Side-chain changes in a minibinder for phosphoglycolate phosphatase

The target is phosphoglycolate phosphatase from Acidobacteriota.

Target sequence: MPLIVFDLDGTIVDSRRDLADSANQLLEELGGAPLAEDEIGRMVGEGAAMLVRRALAAARLSETPSALPRFLDIYDGRLLNHTHAYEGVVDAVRAARRHARTAVLTNKPAAPSRRILAGLGLNGLFDDLIGGDGPWPRKPDPSSLLALMERAGATPRTTLLVGDSAVDHETAARAAVRCCLASWGFGYETFPADRLTGEEWIAASAADLTAMLERFFRT

Starting binder sequence: MRVEDMNLDQAREIFERIYEKFASYALRLSELAVERREVEGAGKPVEALGEAALREMAELEEALAELEAYFNRLEERIREAEEEERRRRQ

Predicted structure:
Amino acid sequence: MPLIVFDLDGTIVDSRRDLADSANQLLEELGGAPLAEDEIGRMVGEGAAMLVRRALAAARLSETPSALPRFLDIYDGRLLNHTHAYEGVVDAVRAARRHARTAVLTNKPAAPSRRILAGLGLNGLFDDLIGGDGPWPRKPDPSSLLALMERAGATPRTTLLVGDSAVDHETAARAAVRCCLASWGFGYETFPADRLTGEEWIAASAADLTAMLERFFRT
Amino acid sequence: MRVEDMNLDQAREIFERIYEKFASYALRLSELAVERREVEGAGKPVEALGEAALREMAELEEALAELEAYFNRLEERIREAEEEERRRRQ
């Protein structure tokens, strides 16, 4: 069975503002200056603990273990203030579902990921989800992607990973899975172009991804 | 091994391990805290969350406090070890 796996932040949803507002509330509580939304957006993708550590470092604040639980509490209260699906992404996922099983693979914890999807009415569009708090190491370790493939009865040749950042690109490479780069996502802004091999799909928009999927499955 | 006996590399390695364990517990406690707020937001007593969940929250809170105390000692040791390394290079 073919499988199409999507990253959440920066691919399905634009969550950058809510993440940035949460990080900046934390920084303010600790006496730090706020960071630009774009700067915080570049820190996203490797899990909440790494985001907090990067934000503290950028604000020139000490490592503070209690900052992580505080960030998580703040973000829980801000989860859907501005977070929304990217234009055309719902249609792209529906197009994918005509030919494949669909899943979410994110370094965000599973519970808030499910709450975002449910709050946006998207929870029925995915057959499976693995968050960053599962029993597998987080992306770019391929173990969680391989677990999704096993559950779906998919192989590397029948799997596509759609993501907006180097983390997803590396995950796909380590699993020998084709990567589609979502160039509309906020993580793509800093994608290191020298890592491109020429074998990737690069979707200019969610509508472009829809067209690519329809062409691919026609043959 | 005692914290005061660690060299810089040992202290940094333990620091990262402690941080990973702390983060794992913090994520689990955060999930339980959301469930508690949902129960309380529905006007129910916190006991509606269940004995097992309440016990787990208490255990996680205690574990996080213990890890934070150890983390603070480790940070101090890292600063001391960094200074010792600088003095050896002179």

All structures and binding effects described here are computed predictions, and none has been measured.

With the starting binder as the baseline, would you expect Y to F at position 19 to help it engage the target? No, it is predicted to hinder engagement. Y19, in the binder's first helix, rests against target R53, and F19 keeps that contact while also reaching target A49. The missing hydroxyl may matter beside a charged side chain, though the contacts do not explain the loss.

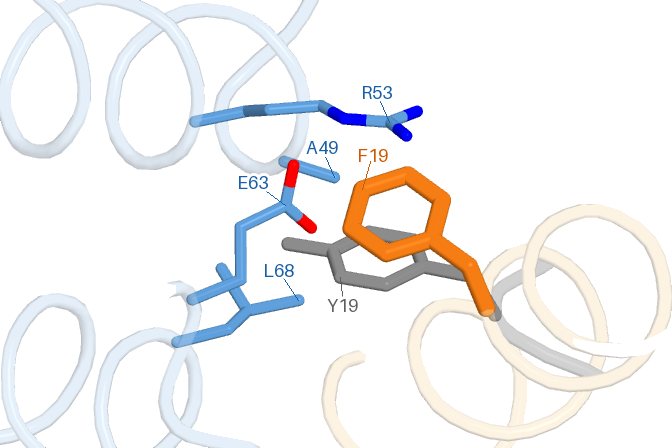
Y to F at position 19 (old side chain gray, new orange), with target A49, R53, E63 and L68 in blue. Each close-up shows one of several predicted models, with close polar atoms joined by dashes; the discussion ignores those that don't recur across predictions.

If the binder carried E to I at position 68 and F to Y at position 71, would binding get stronger? No, it is predicted to weaken sharply. In the baseline's second helix, E68 grazes target S66 and F71 lies against target P65. The new design cannot be placed reliably on the target, so its contacts are unknown, and neither change can be blamed alone.

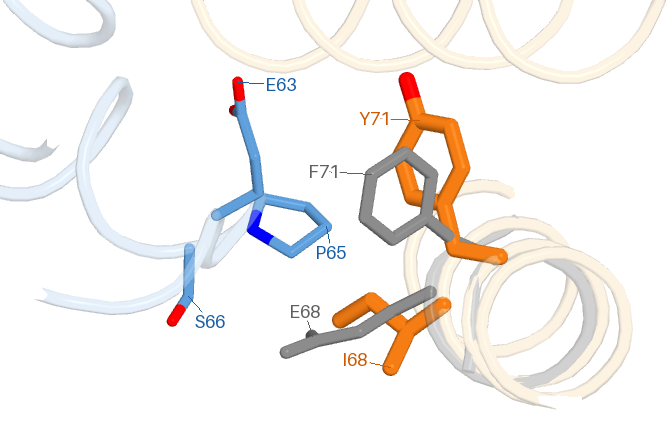
E to I at position 68 and F to Y at position 71, overlaid on the baseline's pose near target E63, P65 and S66.

What happens to binding if we go with F to Y at position 15? It is predicted to improve. Either ring at this first-helix position sits against target E63. A hydroxyl probably makes the ring a better neighbor for a carboxylate, although no new contact appears in this design. It becomes the baseline.

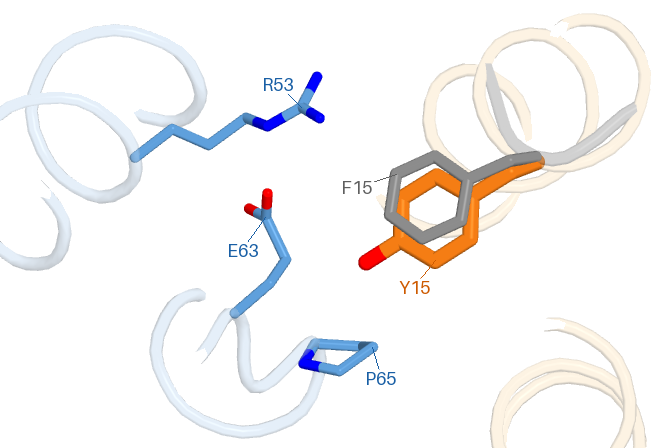
F to Y at position 15, with target R53, E63 and P65.

Should the pairing of E to D at position 20 and E to W at position 38 be avoided? Yes, predicted binding drops. Binder E20 forms a salt bridge with target R138, which the shorter D20 loses. Farther along the first helix, E38 only brushes target R115, and W38 finds no stable partner. The lost bridge, the unused ring or both could be responsible.

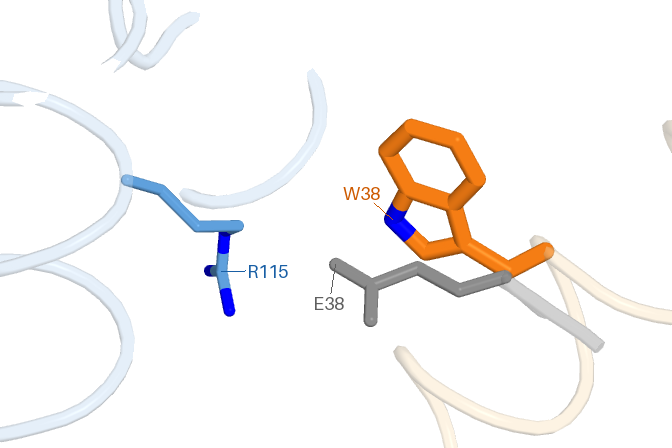
E to W at position 38, with target R115.

Would you expect A to K at position 33, together with F to I at position 71, to help the binder engage? Yes, the pair is predicted to help. Binder A33 has no lasting contact, whereas K33 reaches target D73 to form a salt bridge. Binder I71 lies against target P65, as F71 does. The added charge pair is a plausible cause, but the changes are not tested separately. Both enter the baseline.

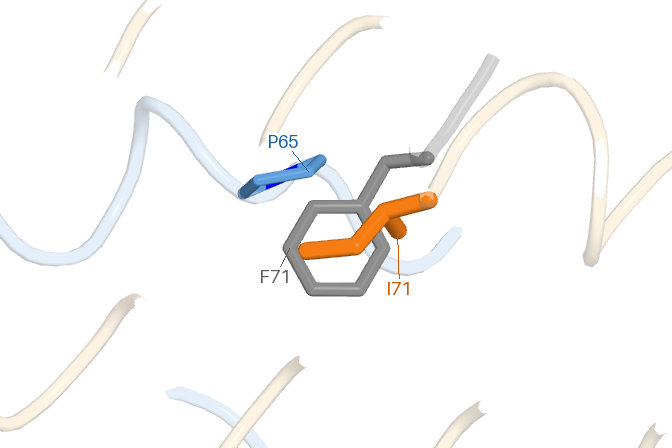
F to I at position 71, with target P65.

If the binder carried S to E at position 30 and R to K at position 37, would it bind more strongly? No, it is expected to bind more weakly. Binder E30 keeps the serine's contact with target L72 but brings a negative charge close to target D73 and D76. Binder K37 pairs with both aspartates, where R37 pairs with D76, while binder K33 loses its bridge to D73. Repulsion at this acidic patch may outweigh anything the new lysine offers.

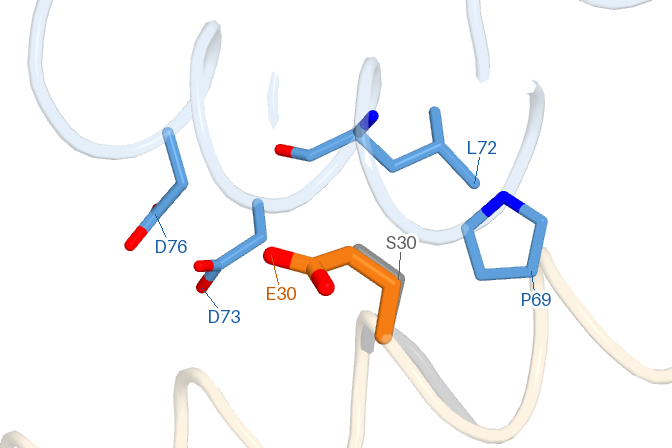
S to E at position 30, with target P69, L72, D73 and D76.

What happens if we go with R to Y at position 37? Predicted binding gets much weaker. Binder R37, late in the first helix, makes a salt bridge with target D76, while Y37 holds no consistent contact. Since this is the only change, it suggests that a positive charge facing the acidic patch matters a great deal.

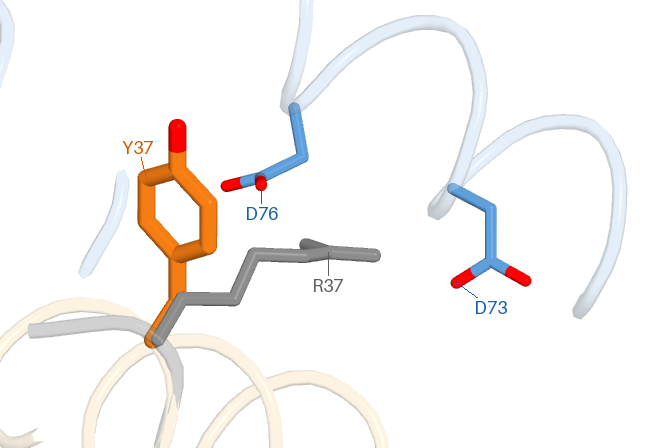
R to Y at position 37, with target D73 and D76.

Should E to L at position 68 be avoided? On this baseline, yes: computed binding falls. Both E68 and L68 touch target P65, so the differences lie elsewhere. Binder Y19 gains contact with P65, binder Y15 loses contact with target E63, and binder E75 no longer sits near that like charge. A small shift in the binder's seating may be the cost.

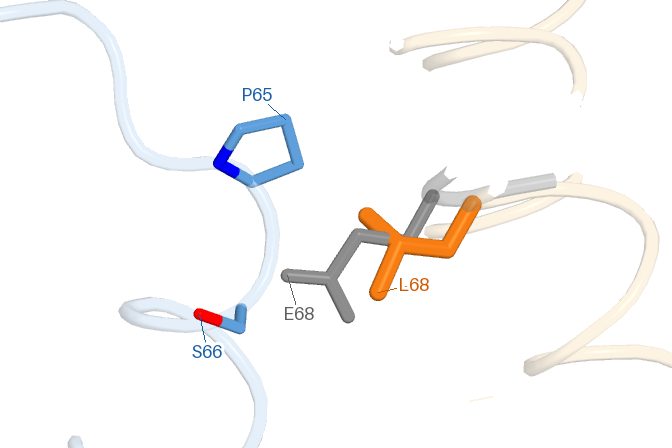
E to L at position 68, with target P65 and S66.

Would you expect E to S at position 31 and E to L at position 75 to help engagement? Yes, they are predicted to help. Binder E31 touches target A111 but sits near the like-charged target D133. The smaller S31 hydrogen bonds to D133 and to the backbone of target A110 and A111. In the second helix, L75 rests against target E63, where E75 places acid beside acid.

Relief of repulsion at either site could explain the gain. Nearby, binder S24 gains a hydrogen bond to target R138 and binder L27 reaches target D133 and R138, while binder A26 and V34 let go of target P69 and R115, respectively. Both changes join the baseline.

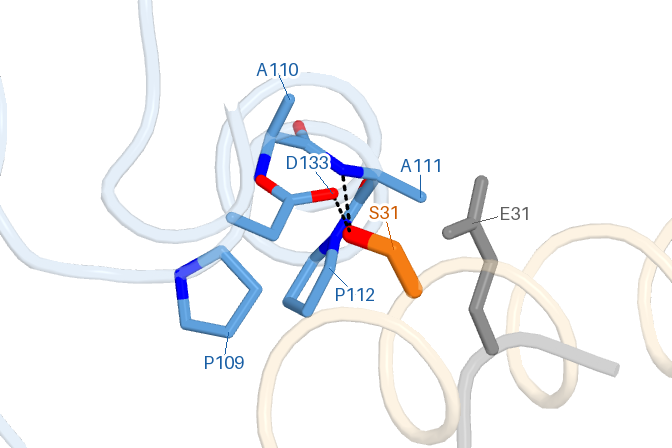
E to S at position 31, with target P109, A110, A111, P112 and D133.

If the binder carried Y to L at position 15, would binding get stronger? No, it is predicted to stay about the same. In this baseline Y15 hydrogen bonds to target E63, and L15 makes no persistent contact. That bond seems dispensable here, despite tyrosine's earlier advantage over phenylalanine, and the contacts do not say why. The baseline keeps Y15.

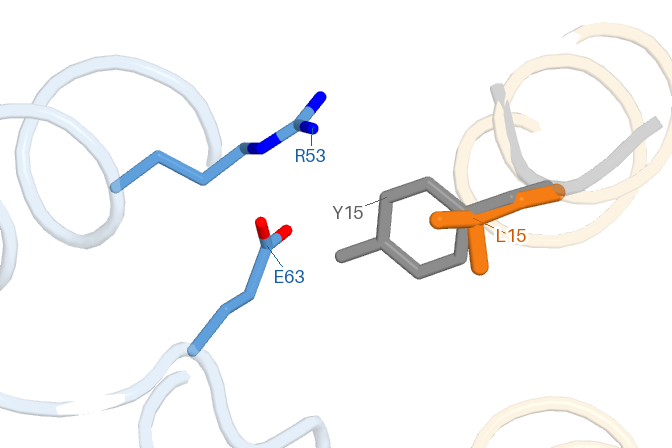
Y to L at position 15, with target R53 and E63.

What happens with K to R at position 33 plus E to L at position 68? Predicted binding is roughly unchanged. Binder R33 keeps the charge but loses the lysine's bridge to target D73. Binder L68 touches target S66 as well as P65, and binder Y15 and Y19 also meet P65. Binder S31 settles against target D133 but loses its bond to target A110. Gains and losses may cancel, and neither change is kept.

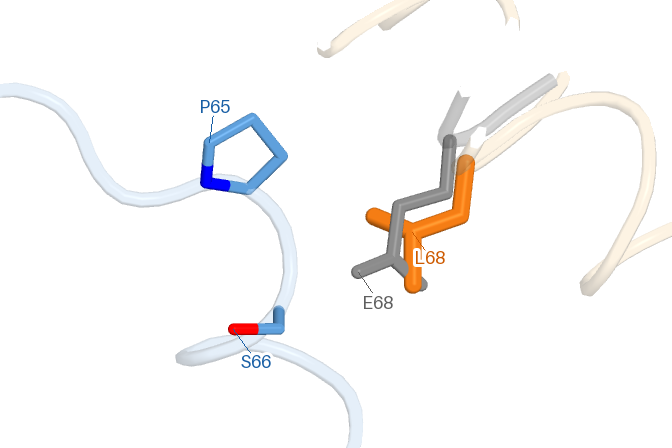
E to L at position 68, with target P65 and S66.

Should S to T at position 31 be avoided? Yes, modelled binding drops. Binder T31 still hydrogen bonds to target D133 and touches target A111, but it loses serine's bonds to the target backbone at A110 and A111. Binder S24 also loses its bond to target R138. The added methyl group probably keeps the hydroxyl from settling into this snug site.

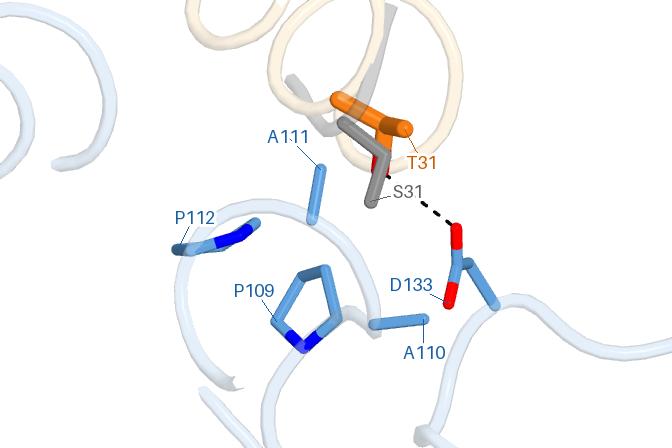
S to T at position 31, with target P109, A110, A111, P112 and D133.

Would you expect L to W at position 27 to help the binder engage? No, it is predicted to hinder engagement severely. Binder L27, in the first helix, nestles among target L72, P109, D133 and R138. W27 gives up L72 and reaches target G47 and G132, while binder S24 loses its hydrogen bond to R138 and binder R28 its salt bridge to D133. The bulky ring appears to gain contact at its neighbors' expense.

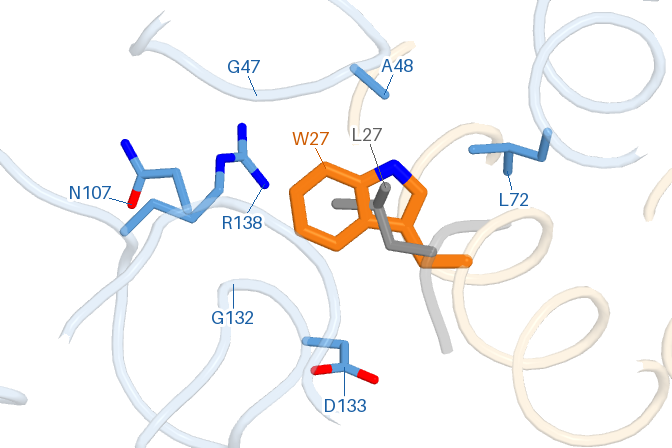
L to W at position 27, with target G47, A48, L72, N107, G132, D133 and R138.

If the binder carried E to D at position 20 and I to M at position 71, would binding strengthen? No, it is expected to stay about level. Binder D20 only skims target R138, losing the glutamate's salt bridge, and M71 covers target P65 as I71 does. Either that bridge matters little here or methionine compensates. The baseline stays as it is.

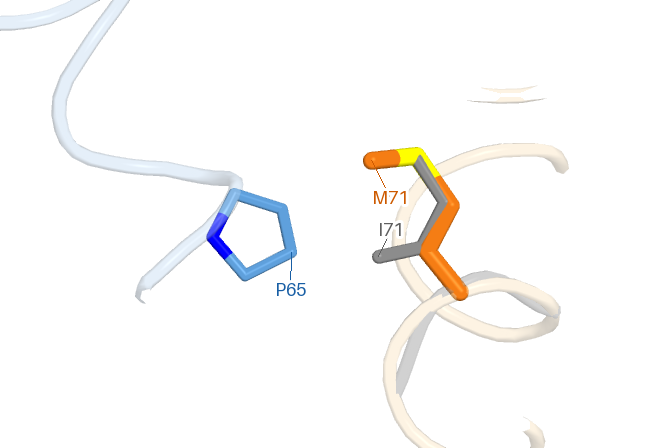
I to M at position 71, with target P65.

What happens if we go with S to W at position 24 and E to L at position 68? Very little, as predicted binding is about the same. Binder W24 trades serine's hydrogen bond to target R138 for packing and backbone hydrogen bonds at target D133 and G134. Binder L68 keeps target P65 and adds S66. The extra contact brings no net benefit, and neither change is carried forward.

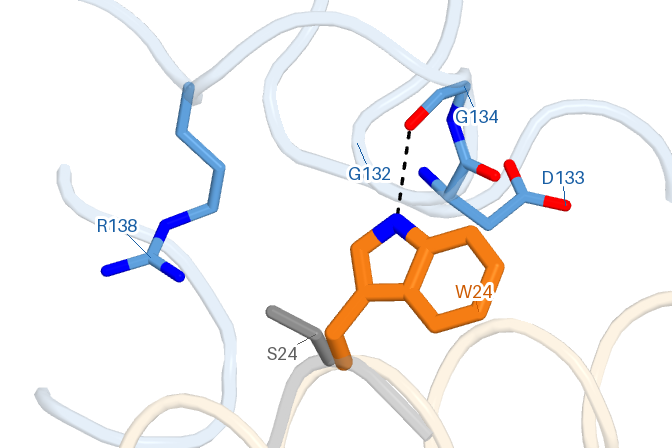
S to W at position 24, with target G132, D133, G134 and R138.

The best design overall carries Y15, S31, K33, I71 and L75. It is predicted to bind far better than the start, with a confidently modelled interface.

Its sequence is: MRVEDMNLDQAREIYERIYEKFASYALRLSSLKVERREVEGAGKPVEALGEAALREMAELEEALAELEAYINRLLERIREAEEEERRRRQ

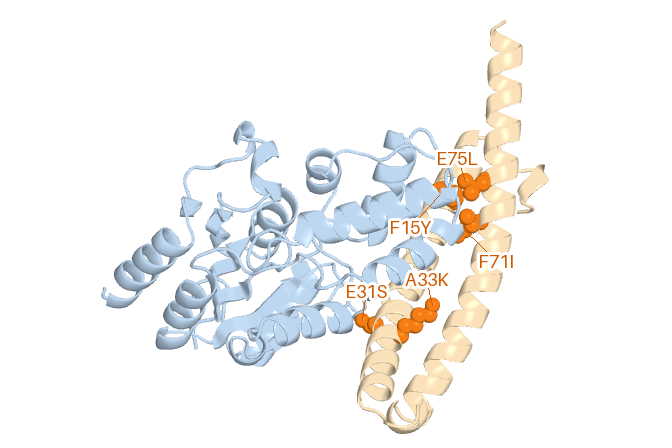
The whole final complex, with the target pale blue, the binder pale orange and side chains that differ from the start as orange spheres.

The predictions favor a binder whose first helix carries most of the interface. The clearest preferences are arginine at position 37 facing target D76, leucine at position 27 between target L72 and the nearby loops, and a small hydroxyl side chain, serine, at position 31 beside target A110, A111 and D133. Tyrosine is preferred to phenylalanine at binder positions 15 and 19, although leucine also serves at 15. Paired changes give less direct support for lysine at 33 facing target D73, isoleucine or methionine at 71 against target P65, and an uncharged leucine at 75 beside target E63.

The predictions argue against tryptophan at binder position 27, threonine at 31 and tyrosine at 37, and show no benefit from leucine at 68. They also suggest keeping acidic side chains away from binder positions 30, 31 and 75, where they face the target's own negative charges.